Engineer: An aspartate on a strand, one of three in the site, stands out among the hydrophobic and basic residues of our target, a polymerase nucleotidyl transferase domain-containing protein from Verrucomicrobiota.

The target sequence is: MKARRLIREDTLRDPRYPAHKIADQLLPYLRVLVEQFQPHRVILFGSYAYGQPNRDSDVDLLIIKELRQSPLKEAIAIRQAWWPVRKVSASLPFDLLVIDEAGHRERLEHAAGFYDRAVSEGLTLA

The starting minibinder, 88 residues long, is: SKKEELVKKAKSLFRELKKYVPSDLRGDIEEVISYLNYNPTLNELKDIYDYAVELYKDSDYLSDKAKELIENALVIIAELIVEAEEEQ

Structure prediction before any mutation:
Amino acid sequence: MKARRLIREDTLRDPRYPAHKIADQLLPYLRVLVEQFQPHRVILFGSYAYGQPNRDSDVDLLIIKELRQSPLKEAIAIRQAWWPVRKVSASLPFDLLVIDEAGHRERLEHAAGFYDRAVSEGLTLA
Amino acid sequence: SKKEELVKKAKSLFRELKKYVPSDLRGDIEEVISYLNYNPTLNELKDIYDYAVELYKDSDYLSDKAKELIENALVIIAELIVEAEEEQ
């Protein structure tokens, strides 16, 4: 088995990207995500990647992984695994998009607006 | 556009539904709203529809208002599915 994916902490903490402001709060969530769900890729997009986030801004994550159930149920499982993290770190307002490699290719073929930007300008964190 | 209006209606219904469900379901509903925010694909709309059907079938413990909101959401998501199928 290949070693688990490393979190790109240097990218997360890079002051060029707004995400560095929440790096300490976000990292425990990323550790659970990587360790328990073995994603192929985790891409941060939206305001924390290339915008101007405010206190109400969501943390937008694109998670590409093998699916063992529907994409929605996979996303729900991730949120449930994050419950203990909310007790020891800040609660972050996540928006999750979970897809497999086939779904990723389909969105690229039919992508408009946000998805192309998320893939090209987003921060690959794992 | 008609798709944008339908998505806005669906999000509104799911946001209102959060007020009438137990706290353990609110996270699930937040995730539905997340998918609606990201220009959902036909398969994602079907996934949302299936979730709402399962929620409705298991809804005996929910208030009449919650059941009504789920029914209305199902109608809107079904319309979105038809729109998405016509685009293929």

Analyst: All structures and binding outcomes here are computed, and none has been checked by experiment. The starting design has no reliable placement on the target.

Engineer: What comes of the first round, with glutamate in place of Ser34 in the binder's second helix and phenylalanine in place of Tyr38 in the following loop?

Analyst: The pair is expected to reduce affinity. Neither version docks convincingly, so contacts cannot explain why.

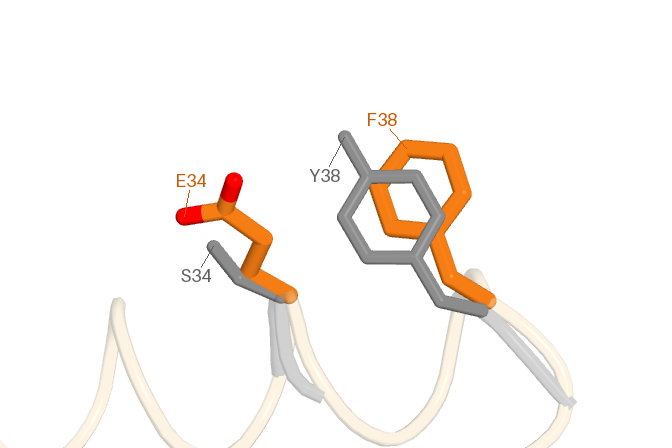
Binder substitutions Glu34 and Phe38 appear in orange and the overlaid old side chains in gray, with no target residue, otherwise blue, near enough to draw. Dashes in these pictures mark polar contacts in a single prediction; the discussion ignores those that don't recur across predictions.

Engineer: And glutamine in place of Glu30 with lysine in place of Asn37, both in the second helix?

Analyst: That is a better predicted binder and becomes the best design so far. It now takes a defined position: Gln30 hydrogen-bonds to target Asp95, and Lys37 forms salt bridges with target Asp58, Asp60 and Asp95. Removing an acid and adding a base plausibly suits this acidic cluster.

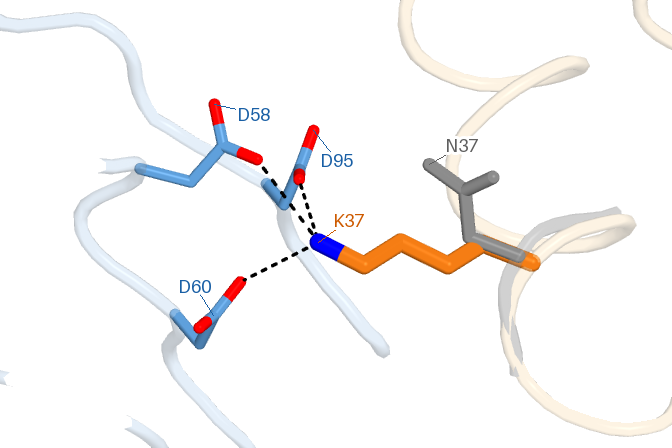
Lysine replaces binder Asn37, shown with target Asp58, Asp60 and Asp95.

Engineer: From there, what about methionine in place of Gln30 and alanine in place of Pro40 in the loop?

Analyst: Predicted affinity is about the same, so neither is kept. Met30 gives up the bond to target Asp95 and only grazes target Arg79, which loses its bond to the binder's Gly27 backbone. Position 40 stays peripheral. Those two bonds seem dispensable.

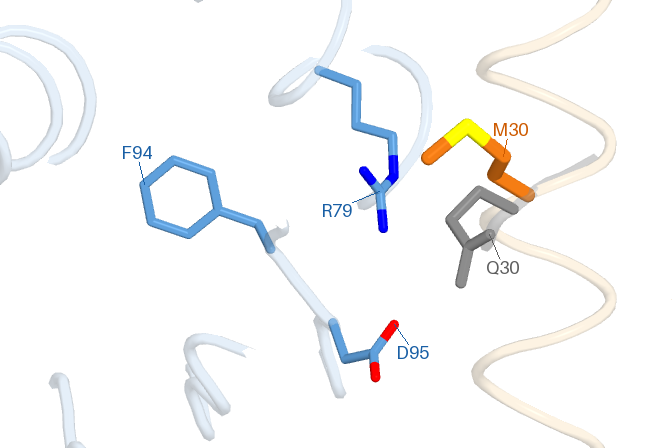
Methionine replaces binder Gln30, shown with target Arg79, Phe94 and Asp95.

Engineer: How about asparagine in place of Gly27 and leucine in place of Lys37, along the second helix?

Analyst: This is expected to be a weaker binder. Leucine cannot form lysine's salt bridges to the target aspartates, a likely cost. However, Asn27 also loses the backbone bond to target Arg79, and binder Tyr51 leaves target Ile76.

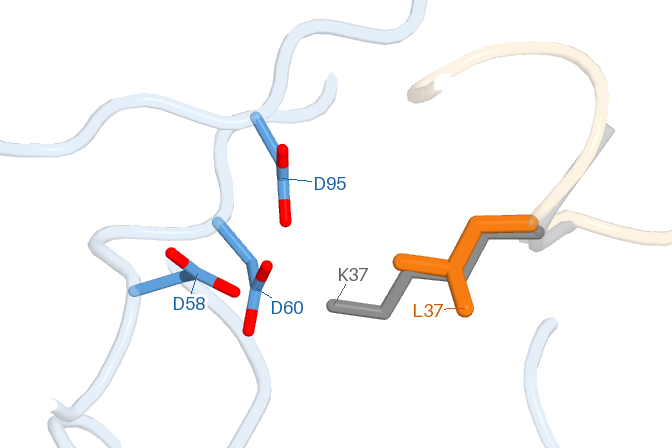
Leucine replaces binder Lys37, shown with target Asp58, Asp60 and Asp95.

Engineer: In that helix again, glutamine in place of Tyr35 and valine in place of Lys37?

Analyst: The result is a far poorer predicted binder, with no dependable placement. Tyr35 normally rests against target Pro71, Leu72 and Leu97 and hydrogen-bonds to the target backbone at Pro71 and Val98. Losing it along with lysine's charge probably removes two anchors at once.

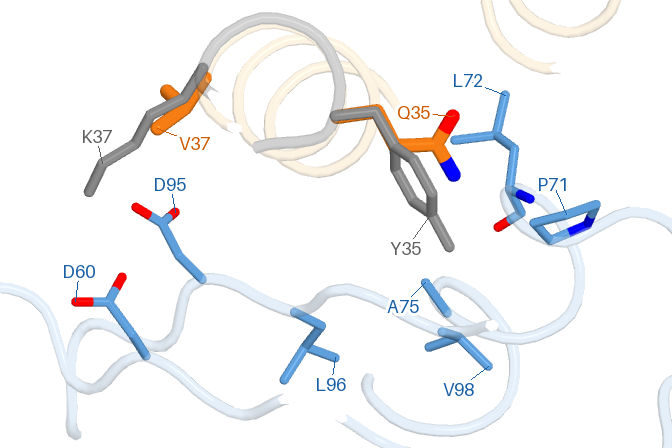
Binder substitutions Gln35 and Val37 are shown with target Asp60, Pro71, Leu72, Asp95 and Val98.

Engineer: What do lysine in place of Tyr38 and histidine in place of Thr41 do in the loop?

Analyst: They are expected to reduce affinity. Lys38 keeps tyrosine's contacts with target Phe45 and Phe114 but loses target Leu97. It forms a salt bridge with target Asp60 while binder Lys37 loses its own, suggesting the lysines compete. His41 lies against target Arg107, as threonine does.

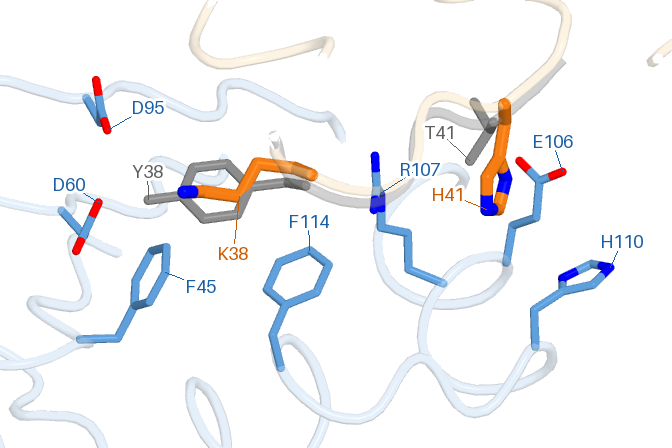
Binder substitutions Lys38 and His41 are shown with target Phe45, Asp60, Arg107 and Phe114.

Engineer: Suppose histidine in place of Thr41 comes with valine in place of Arg26, in the second helix?

Analyst: Expected affinity is essentially unchanged, and the best design so far stands. Position 26 has no lasting contact either way, and His41 still meets target Arg107, though some contacts elsewhere shift. This tolerance points toward Lys38 as the previous round's problem.

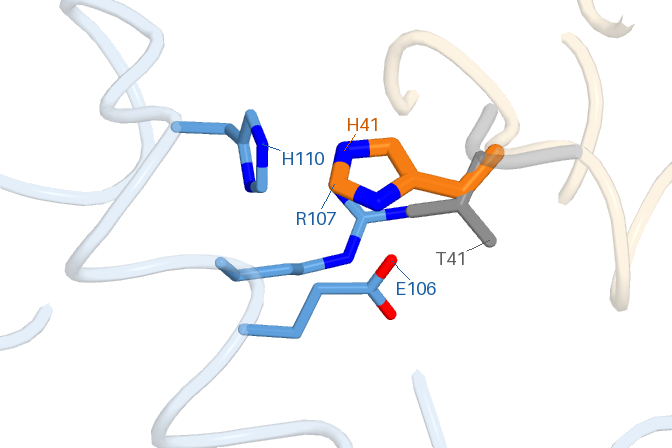
Histidine replaces binder Thr41, shown with target Glu106, Arg107 and His110.

Engineer: What about alanine in place of Glu31 in the second helix and aspartate in place of Asn39 in the loop?

Analyst: Together they are expected to enhance affinity greatly, and both carry forward. Glu31 pairs with target Arg79 but also presses against the target's hydrophobic Ala75, Ile76 and Leu96. Alanine only brushes that area, perhaps avoiding the cost of burying a charge. Position 39 goes from glancing contact to a backbone hydrogen bond with target Arg107, and binder Ser34 replaces Gly27 in bonding to target Arg79. Neither substitution can take sole credit.

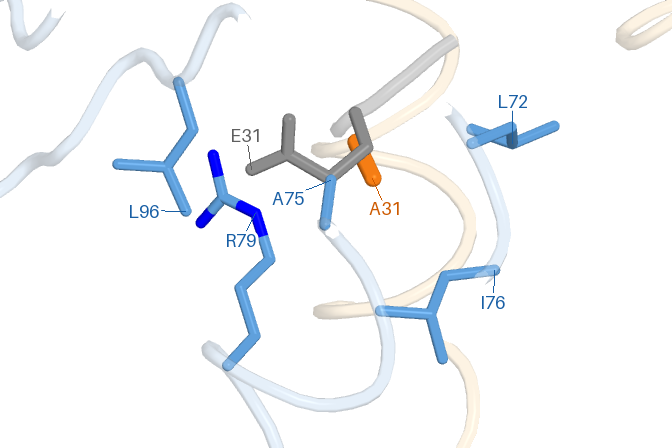
Alanine replaces binder Glu31, shown with target Leu72, Ala75, Ile76, Arg79 and Leu96.

Engineer: In the third helix, asparagine in place of Asp47 and glutamate in place of Lys57?

Analyst: That makes a poorer predicted binder. Asp47 hydrogen-bonds to target Ser70 and the backbone of target Leu72, whereas asparagine merely rests on that serine. Position 57 stays off the interface, so the charged carboxylate may be the better acceptor here.

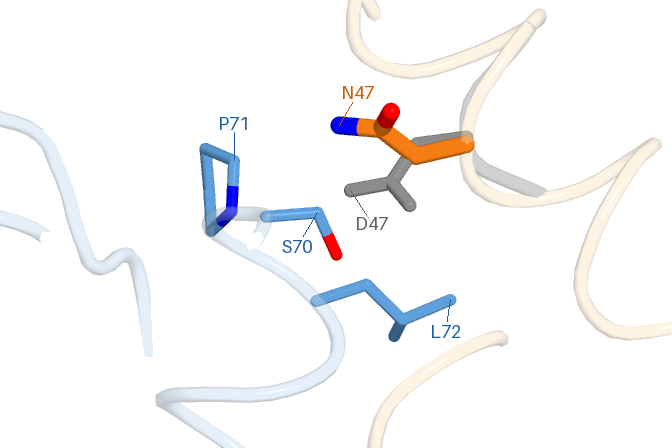
Asparagine replaces binder Asp47, shown with target Ser70, Pro71 and Leu72.

Engineer: And isoleucine in place of Pro40 with proline in place of Glu44?

Analyst: A much weaker binder is expected. Glu44's salt bridge to target Arg107 disappears, and neither new residue holds a contact. Binder Asp39 trades its backbone bond to that arginine for a salt bridge. Moving proline from the loop into the third helix may also distort both.

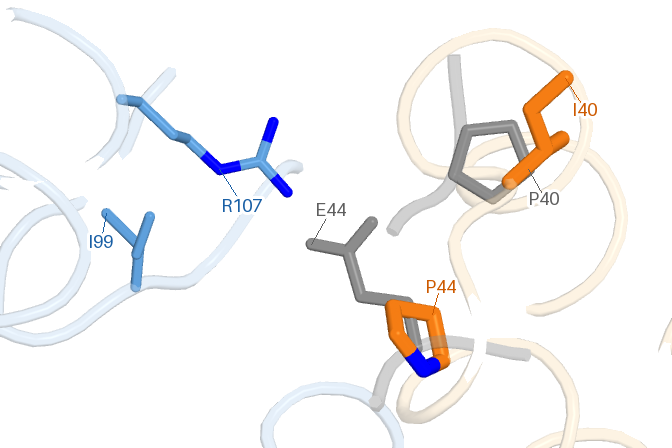
Binder substitutions Ile40 and Pro44 are shown with target Ile99 and Arg107.

Engineer: What follows from arginine in place of Tyr38 and, in the third helix, serine in place of Ile48?

Analyst: They are expected to reduce affinity sharply. Arg38 gains salt bridges to target Asp60 and Asp95 but loses target Leu97, while binder Gln30 and Ser34 lose hydrogen bonds. Position 48 only skims target Leu72 either way, though serine might weaken the binder's own packing.

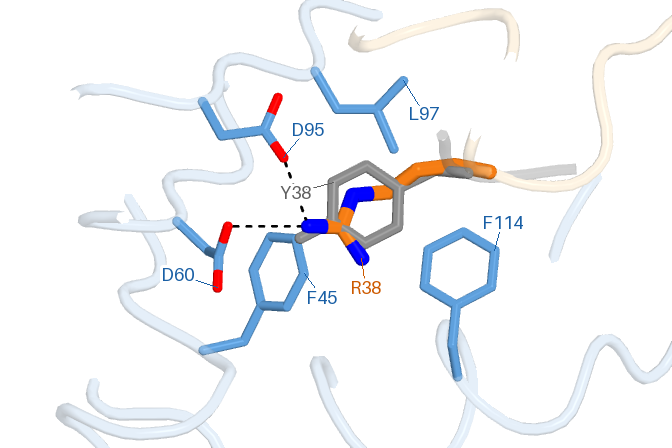
Arginine replaces binder Tyr38, shown with target Phe45, Asp60, Asp95, Leu97 and Phe114.

Engineer: How about arginine in place of Lys2 in the first helix and isoleucine in place of Val32 in the second?

Analyst: Predicted binding holds level, and neither is adopted. Position 2 stays clear of the target, and isoleucine, branched like valine, keeps the contact with target Leu72.

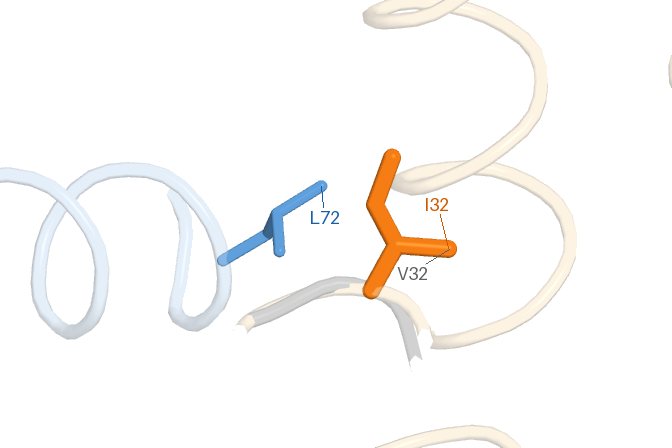
Isoleucine replaces binder Val32, shown with target Leu72.

Engineer: And glutamate in place of Ser23, in the second helix, with glutamate in place of Lys57?

Analyst: No real change in affinity is expected, so both are left behind. Glu23 gains a contact with target Trp83 without evident benefit. Glu57 again makes no steady contact, which supports suspecting Asn47 in their shared round.

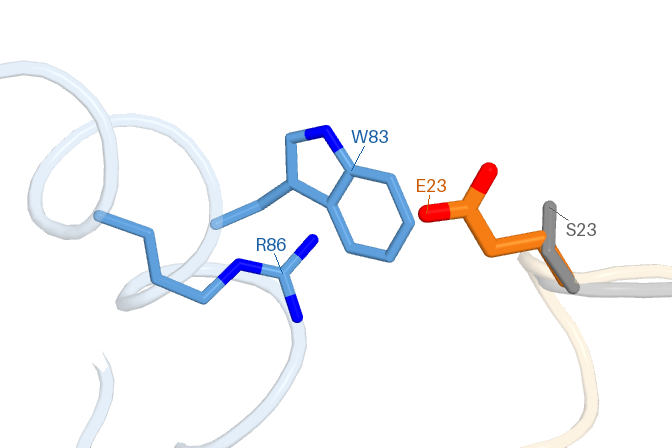
Glutamate replaces binder Ser23, shown with target Trp83 and Arg86.

Engineer: What about tyrosine in place of Asp28 and leucine in place of Val32, both in the second helix?

Analyst: This is a far poorer predicted binder. Tyr28 keeps the contact with target Ile76 and adds a hydrogen bond to target Gln80, while Leu32 still meets target Leu72. The contacts do not explain the drop, although crowding is possible.

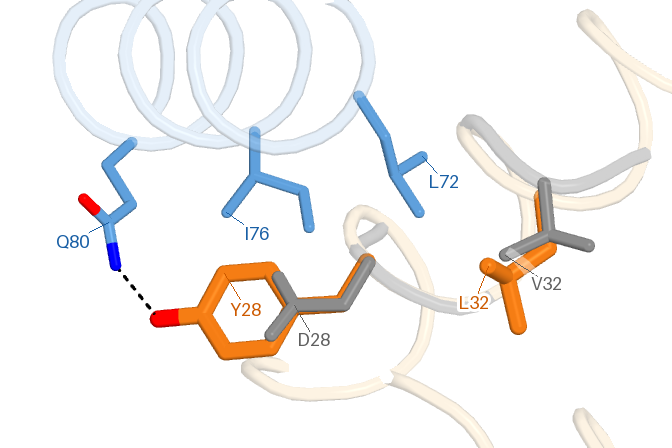
Binder substitutions Tyr28 and Leu32 are shown with target Leu72, Ile76 and Gln80.

Engineer: Then glutamine in place of Asp39 with serine in place of Ile48?

Analyst: That design is expected to be a weaker binder. Gln39 leans on target Phe114 but lacks the backbone bond to target Arg107. Ser48 again only skims target Leu72, and either substitution could be responsible.

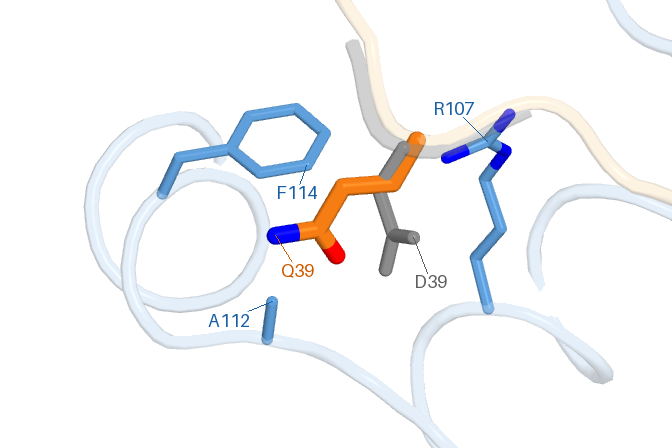
Glutamine replaces binder Asp39, shown with target Arg107, Ala112 and Phe114.

Engineer: How do alanine in place of Asp28 and alanine in place of Val75, in the binder's fourth helix, fare?

Analyst: They are expected to enhance affinity, giving a new best design so far. Ala28 still touches target Ile76, binder position 75 remains off the interface, and binder Gln30 loses its bond to target Asp95. The contacts show no obvious gain, but a small nonpolar group may suit that isoleucine better than an acid or a bulky ring.

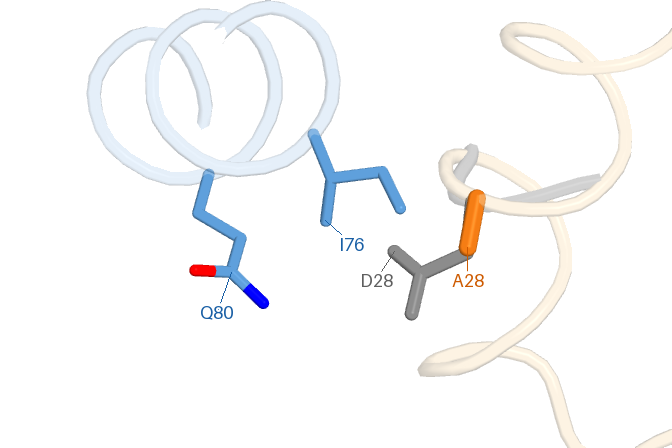
Alanine replaces binder Asp28, shown with target Ile76 and Gln80.

Engineer: What of proline in place of Thr41 with asparagine in place of Asp47?

Analyst: The prediction is a much weaker binder. Asn47 again forfeits the hydrogen bonds to target Ser70 and Leu72. Position 41 only grazes target Arg107 either way, but binder Asp39 loses its backbone bond there, perhaps because proline reshapes the loop.

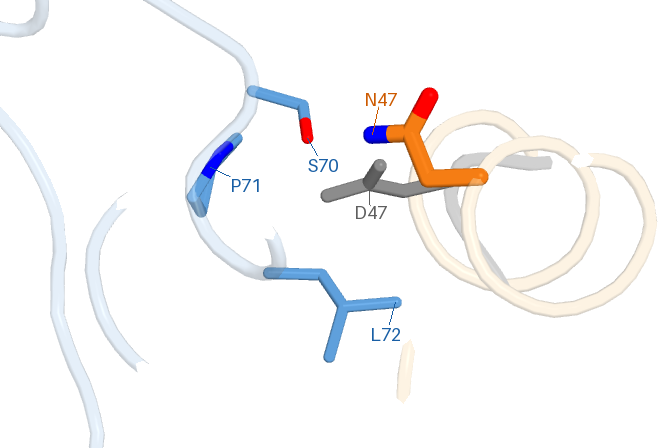
Asparagine replaces binder Asp47, shown with target Ser70, Pro71 and Leu72.

Engineer: And methionine in place of Asp24 in the second helix, with leucine in place of Tyr51 in the third?

Analyst: The pair gives a poorer predicted binder. Tyr51 spans target Leu72 and Ile76, whereas leucine reaches only the former. Position 24 has no lasting contact, so the reduced hydrophobic coverage is the likelier cause.

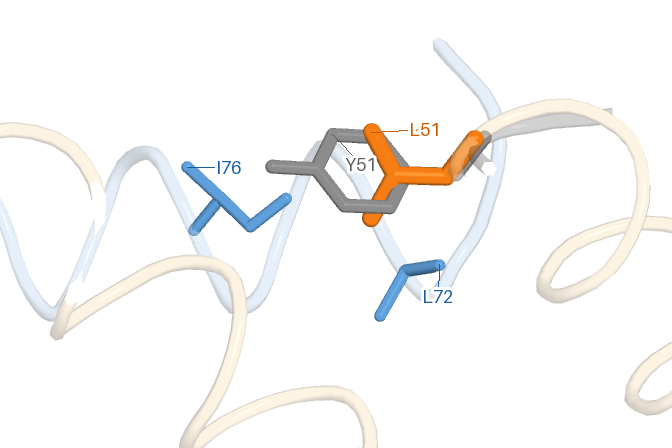
Leucine replaces binder Tyr51, shown with target Leu72 and Ile76.

Engineer: Which design is best overall?

Analyst: The one carrying Ala28, Gln30, Ala31, Lys37, Asp39 and Ala75. It is a far better predicted binder than the start, with a confidently modelled interface.

Its sequence is: SKKEELVKKAKSLFRELKKYVPSDLRGAIQAVISYLKYDPTLNELKDIYDYAVELYKDSDYLSDKAKELIENALAIIAELIVEAEEEQ

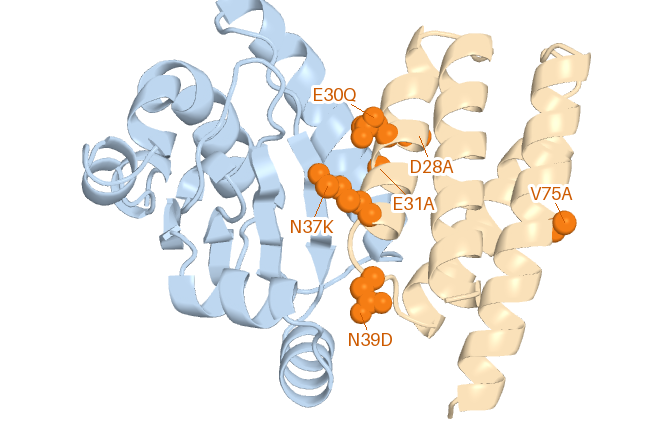
The final complex shows the target in pale blue, the binder in pale orange and side chains differing from the start as orange spheres.

Engineer: So what does this target want from a binder?

Analyst: The predictions favor lysine at binder position 37, facing the target's three aspartates, flanked by tyrosines at 35 and 38 that combine ring packing with hydrogen bonds. Around target Leu72 and Ile76, they favor small nonpolar binder residues at 28 and 31, valine or isoleucine at 32, and tyrosine at 51. Binder Asp47 bonds to target Ser70 and the nearby backbone, binder Ser34 to target Arg79 and Asp95, and binder Glu54 to target Lys73. The binder's Glu44 and Asp39 backbone hold target Arg107.

They disfavor binders with hydrophobic residues at 37, positive charge at 38, added bulk at 28 and 32 together, asparagine at 47, serine at 48, or proline at 41 or 44. Since the substitutions all come in pairs, each single-position preference remains an inference.